# Minibinder variants against a Flavobacterium Knr4/Smi1-like protein

The target is a Knr4/Smi1-like domain-containing protein from Flavobacterium, possibly represented here by a single domain. Its binding site combines a largely hydrophobic patch, a helical surface rich in acidic residues, and neighboring strands and loops.

Target sequence: MRKLTLSDRFLPHQFIRIENEIGIKIPHTIRDFISEYADLSVKENKFINNDGKLFEISQFITYRMMYDFIKEFKEEGLGKKLPFAIDNGGWVFCISFDEESMDKILLYEMEMEWKAKNDTFEFVANNFEDFINGLQEKTI

Starting binder, with 65 residues and two helices: MTADELERFYDRRKRFHAQRVADFIRQYRRGEKQGDMAAELYGLIDSALELRRMRRELQERRRRQ

All structures and binding effects described here come from calculation, not from experiment. Each candidate is made from the incumbent, the best design so far, and compared with it. Replacements are always in the binder.

## 1. Arg20 to Thr

Replacing Arg20 with Thr in helix 1 is predicted to weaken binding greatly. The arginine lies against target Ile86 and Gly90 and hydrogen-bonds to the backbone of target Asn88. Threonine is probably too short to do the same, although the candidate cannot be placed reliably on the target.

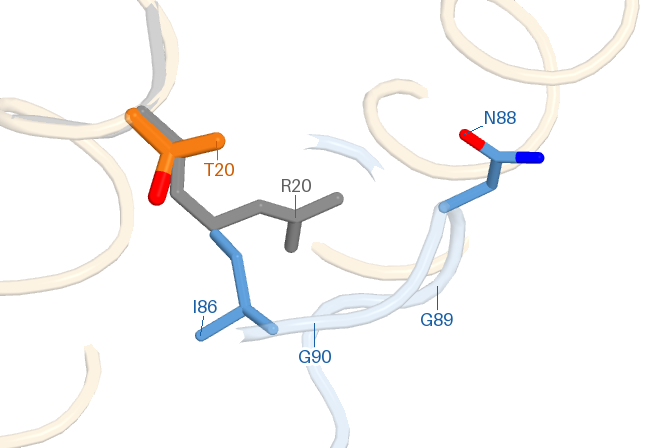
Arg20 to Thr, overlaid on the incumbent's pose, with the old side chain gray, the new one orange, and target Ile86, Asn88, Gly89 and Gly90 blue. Throughout, dashed lines are the polar contacts of just the one model drawn; the text goes by what most predictions agree on, which may be fewer bonds.

## 2. Gly43 to Asp

Gly43 to Asp, in helix 2, is strongly disfavored by the calculation. The glycine just grazes target Asn88, and no dependable binding geometry emerges for the aspartate. A charged side chain may be hard to fit so near this target loop.

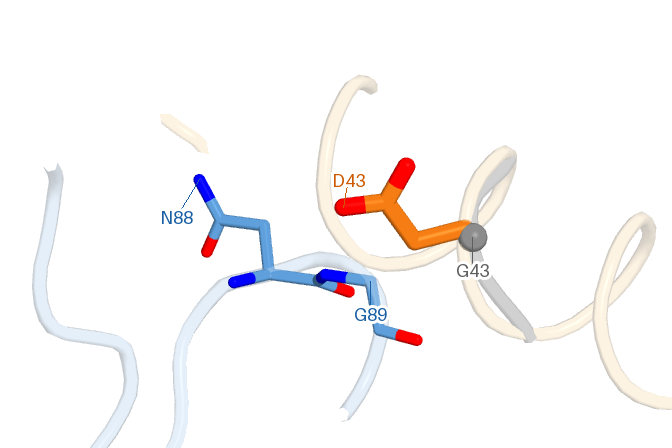
Gly43 to Asp, overlaid on the incumbent's pose beside target Asn88 and Gly89.

## 3. Arg13 to Val and Gly35 to Gln

With Arg13 to Val in helix 1 and Gly35 to Gln in the connecting loop, the candidate is predicted to bind far worse. Arg13 forms a salt bridge with target Glu72 and rests on target Met110, while Gly35 only brushes target Asn45. Valine lacks arginine's charge and reach, a plausible cause, but the new complex is uncertain and neither replacement is tested alone.

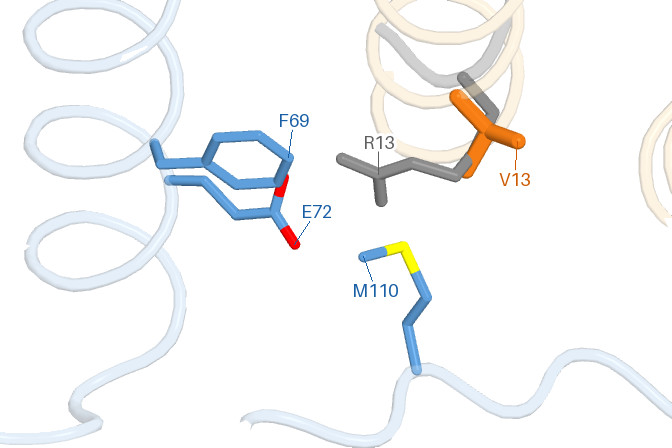
Arg13 to Val, superimposed on the incumbent's pose with target Phe69, Glu72 and Met110.

## 4. Arg8 to His and Lys33 to Thr

Arg8 to His in helix 1, paired with Lys33 to Thr in the loop, is expected to reduce affinity sharply. Arg8 has no persistent partner in the incumbent, and Lys33 merely skims target Ser41 and Ser58. These contacts do not explain why the candidate lacks a credible binding mode, though losing positive charge near an acidic site may contribute.

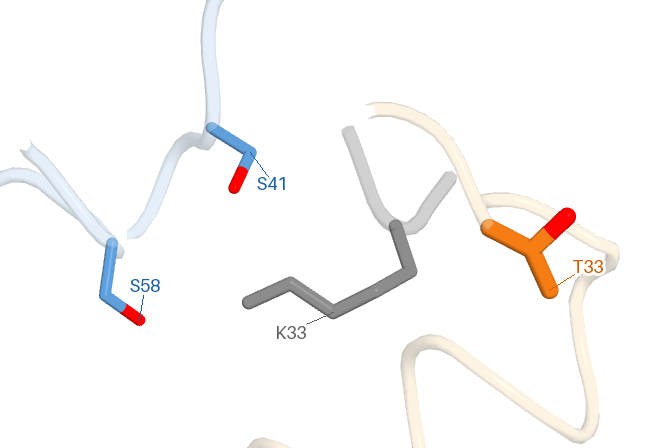
Lys33 to Thr, overlaid on the incumbent's pose near target Ser41 and Ser58.

## 5. Arg53 to Glu

Arg53 to Glu, in helix 2, is predicted to strengthen binding. The arginine makes no lasting contact, whereas the glutamate lies against target Trp114 and forms a salt bridge with target Lys115. Binder Glu57 also reaches Trp114, while binder Arg20 loses touch with target Gly90. Reversing the charge probably suits the lysine and helps helix 2 settle against this loop. This candidate becomes the incumbent.

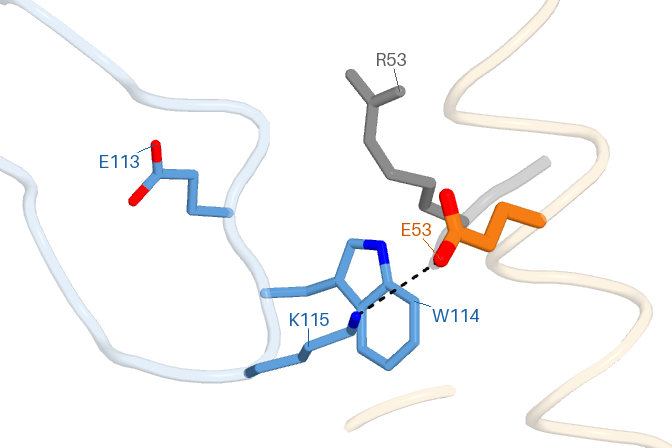
Arg53 to Glu beside target Glu113, Trp114 and Lys115.

## 6. Phe16 to Asn and Gln19 to Tyr

The calculation heavily disfavors Phe16 to Asn with Gln19 to Tyr, both in helix 1. Phe16 nestles among target Met65, Phe69, Ile86, Gly90 and Met110. Gln19 runs along target Arg64 and Met65 and hydrogen-bonds to target Asp68. The candidate yields no trustworthy complex. A small polar asparagine probably suits the hydrophobic patch poorly, but the bulky tyrosine may share the blame.

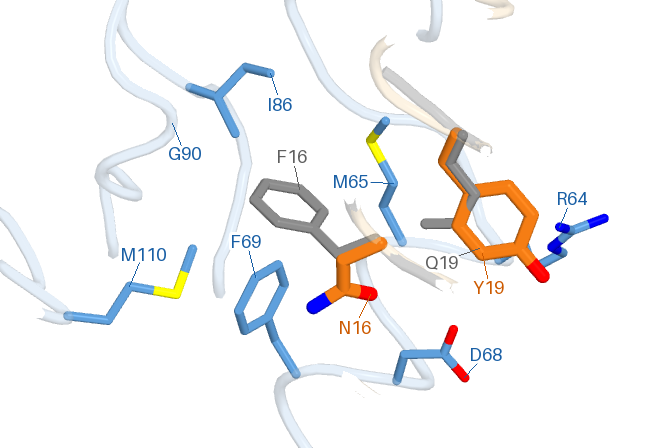
Phe16 to Asn and Gln19 to Tyr, overlaid on the incumbent's pose among target Arg64, Met65, Asp68, Phe69, Ile86 and Met110.

## 7. Gln19 to Met and Gly43 to Phe

Combining Gln19 to Met with Gly43 to Phe is predicted to weaken binding severely. Methionine cannot reproduce the glutamine's hydrogen bond to target Asp68, and phenylalanine adds a large ring near target Asn88. Crowding at position 43 would also fit candidate 2, but the binder's placement is unresolved and the two effects cannot be separated.

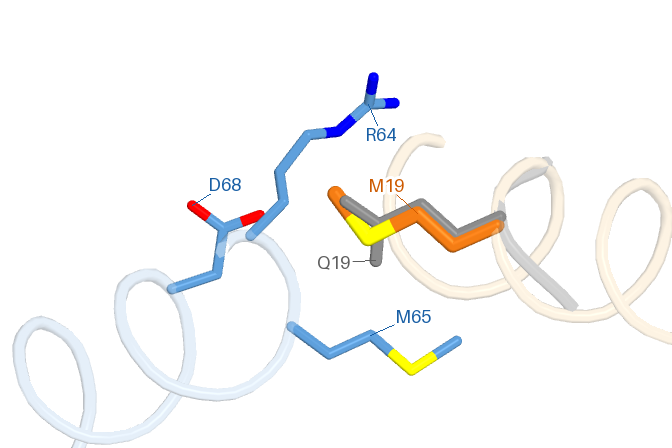
Gln19 to Met, superimposed on the incumbent's pose with target Arg64, Met65 and Asp68.

## 8. Phe16 to Leu and Ala39 to Tyr

The candidate carrying Phe16 to Leu and, in helix 2, Ala39 to Tyr is predicted to bind much worse. Leucine is hydrophobic but may underfill the patch around target Phe69 and Ile86. Tyrosine may not fit where alanine meets target Asn88. Either could be responsible, and the modelled complex is too uncertain to decide.

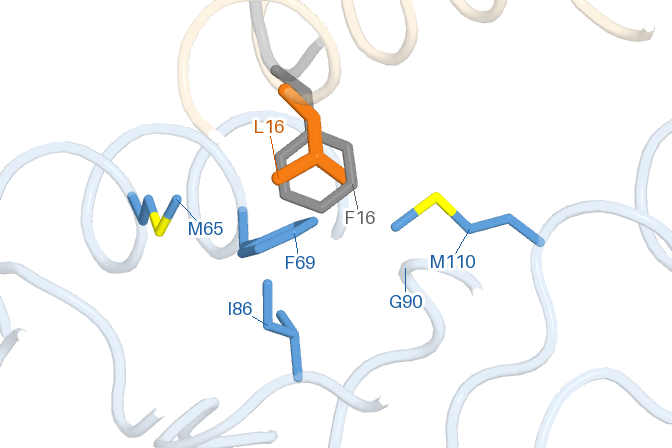
Phe16 to Leu among target Met65, Phe69, Ile86, Gly90 and Met110.

## 9. Asp11 to Leu and Glu50 to Ala

Asp11 to Leu in helix 1 and Glu50 to Ala in helix 2 are together expected to enhance affinity. Neither residue at position 11 steadily engages the target. Glu50 contacts target Met112 and Trp114, with a hydrogen bond to the latter, whereas alanine only grazes Met112.

The contacts therefore do not explain the gain. Both new residues generally favor helices, and both remove negative charge from the binder of an acidic site, either of which might help. The pair is carried forward in the new incumbent.

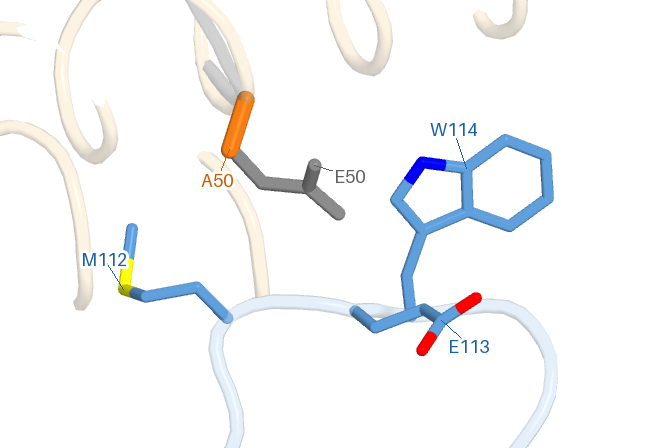
Glu50 to Ala near target Met112, Glu113 and Trp114.

## 10. Gln27 to Arg

Gln27 to Arg, in helix 1, is disfavored by the calculation. The glutamine hydrogen-bonds to the backbone of target Asp39. Arginine instead bonds to target Ser41 and Gln59 and leans on the latter. Binder Met1 and Glu53 gain contact with target Trp114, but binder Gln34 loses its backbone hydrogen bond to Ser41. The arginine may be competing with the binder's own loop for that serine.

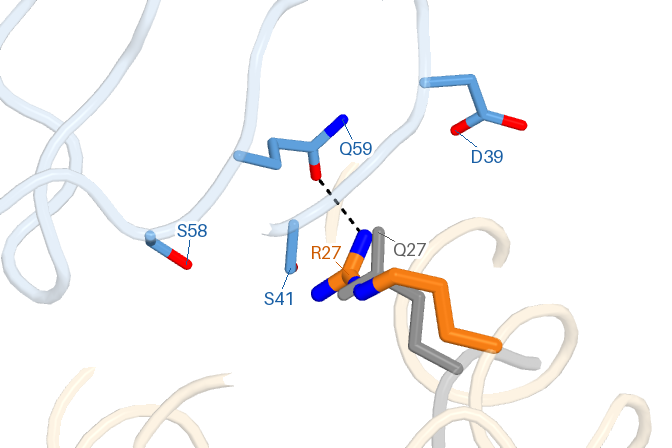
Gln27 to Arg with target Asp39, Ser41, Ser58 and Gln59.

## 11. Asp23 to Ser

With Asp23 to Ser in helix 1, the design is predicted to bind better. The aspartate touches and hydrogen-bonds to target Gln59, but sits near the like charge of target Asp39. Serine hydrogen-bonds to both, apparently turning a repulsion into an attraction. Binder Gln27 also shifts, settling against target Asp39 and Leu40 and moving its hydrogen bond from the backbone of Asp39 to that of target Ser41. This candidate takes over as the incumbent.

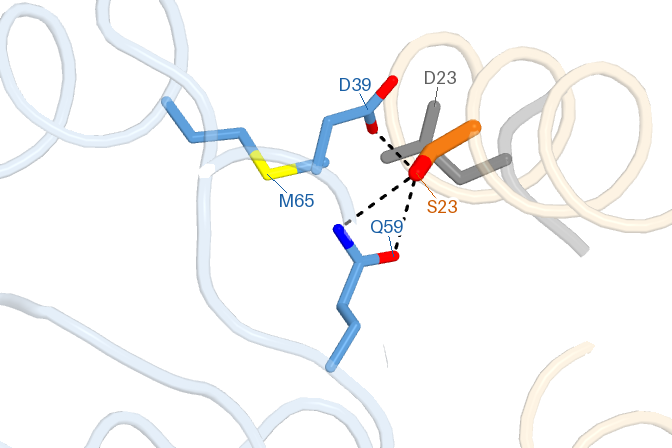
Asp23 to Ser beside target Asp39, Gln59 and Met65.

## 12. Glu40 to Lys

Glu40 to Lys, in helix 2, is expected to leave affinity about the same. Both side chains rest on target Ser58, and lysine adds a hydrogen bond to target Ser41. Binder Gln27 gains a bond to target Gln59 but loses its packing against target Asp39 and Leu40, as does binder Arg15 against target Asp68. The changes may cancel out, and Glu40 stays.

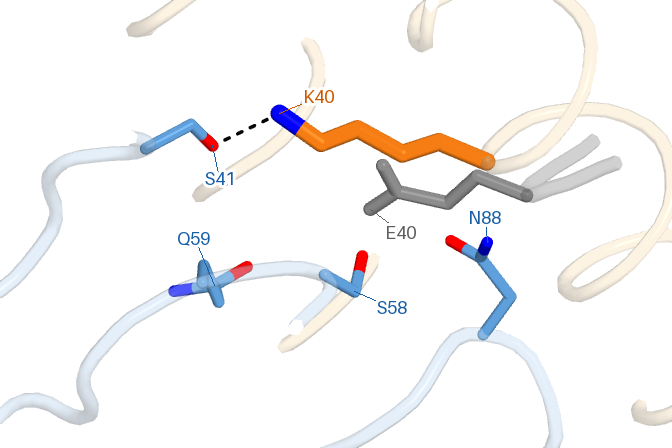
Glu40 to Lys with target Ser41, Ser58, Gln59 and Asn88.

## 13. Phe9 to Leu

The calculation is essentially indifferent to Phe9 to Leu in helix 1. Phenylalanine touches target Glu113 and Trp114, while leucine keeps only the tryptophan contact. A smaller hydrophobic side chain seems sufficient here, but the incumbent retains Phe9.

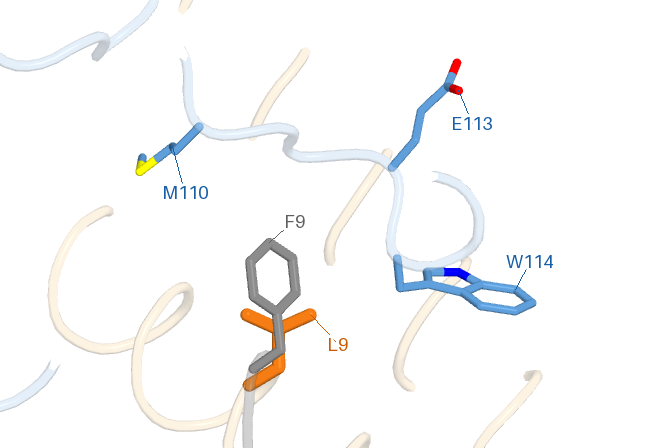
Phe9 to Leu near target Met110, Glu113 and Trp114.

## 14. Met1 to Gln

Met1 to Gln, at the N terminus, leaves predicted binding roughly unchanged. Methionine lies against target Trp114, whereas glutamine finds no stable partner. Binder Met54 and Glu57 also leave Trp114, while binder Glu5 reaches it. Binder Leu51 meets target Met112, and binder Arg13 bonds to the backbone of target Glu111. This region appears to allow comparable arrangements, and Met1 is kept.

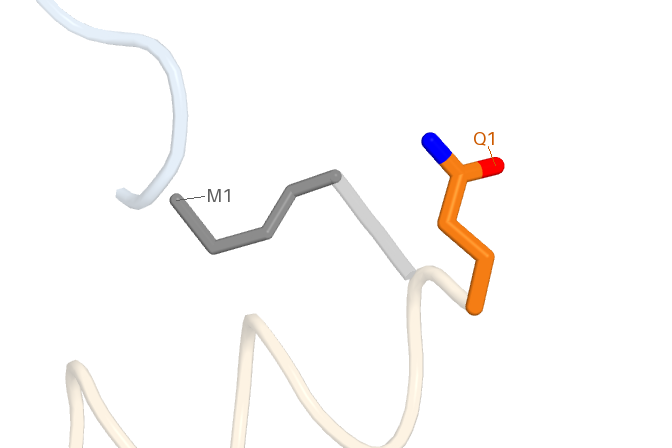
Met1 to Gln, with the incumbent overlaid on the candidate's pose and no target residue close enough to draw.

## 15. Gln34 to Asp

Gln34 to Asp, in the connecting loop, is expected to reduce affinity. Both residues lie along target Ser41, Val42 and Lys43 and bond to Ser41 through their own backbone, so the direct contacts do not explain the loss. Nearby, binder Lys33 loses its hydrogen bond to the backbone of target Ser58, and binder Glu40 trades packing against Ser58 for a hydrogen bond. The shorter, charged side chain may unsettle the loop.

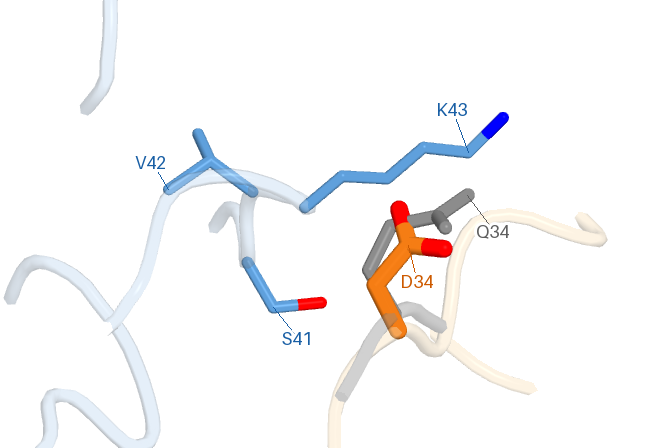
Gln34 to Asp beside target Ser41, Val42 and Lys43.

## 16. Gln34 to His

With Gln34 to His, the candidate is predicted to bind about as well as the incumbent. Histidine preserves the backbone hydrogen bond to target Ser41 and the packing along target Ser41, Val42 and Lys43. Being larger than aspartate and mostly neutral, it may mimic glutamine more closely. Gln34 remains.

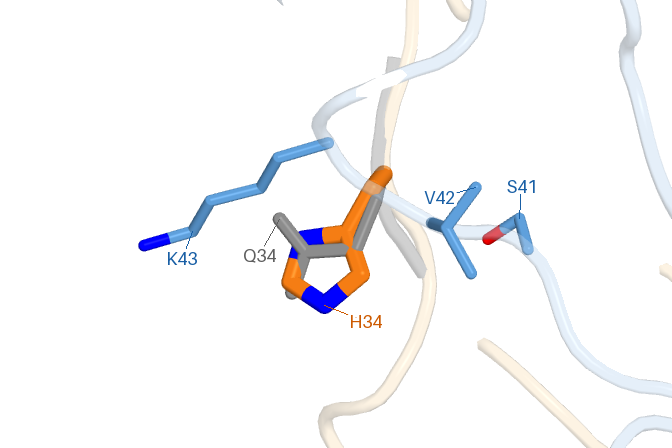
Gln34 to His beside target Ser41, Val42 and Lys43.

## The final design and what the target favors

The best design is candidate 11, which carries Asp11 to Leu, Asp23 to Ser, Glu50 to Ala and Arg53 to Glu. It is predicted to bind far better than the start, and its interface is modelled with confidence.

Final sequence: MTADELERFYLRRKRFHAQRVASFIRQYRRGEKQGDMAAELYGLIDSALALREMRRELQERRRRQ

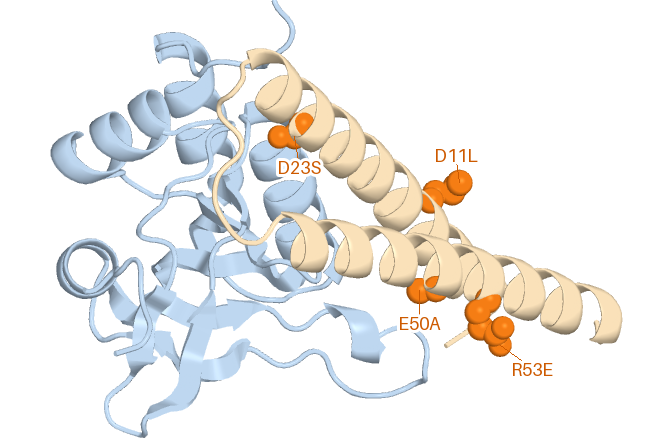
The final complex, with the target pale blue, the binder pale orange, and side chains that differ from the start as orange spheres.

Binder helix 1 carries most of the modelled interface. The predictions favor keeping Phe16 on the hydrophobic patch, Gln19 bonded to target Asp68, and the long Arg20 reaching target Ile86 and Asn88, although only Arg20 is tested alone. Binder arginines 8, 12, 13 and 15 complement the acidic helical surface, while arginines 26 and 30 pair with target Asp39. Beside that aspartate, position 23 is best served by a small, neutral hydrogen-bond donor.

In the binder's loop, the predictions favor Gln or His at position 34. Near target Trp114, they accept Phe or Leu at position 9 and prefer Glu to Arg at 53, though its salt bridge to target Lys115 is absent from the final model. Binder Leu11 and Ala50 are supported only as a pair.

The predictions argue against Asp at binder positions 23 and 34, and against Arg at 27. They also favor leaving binder Gly43 and, less certainly, Ala39 small where helix 2 passes target Asn88.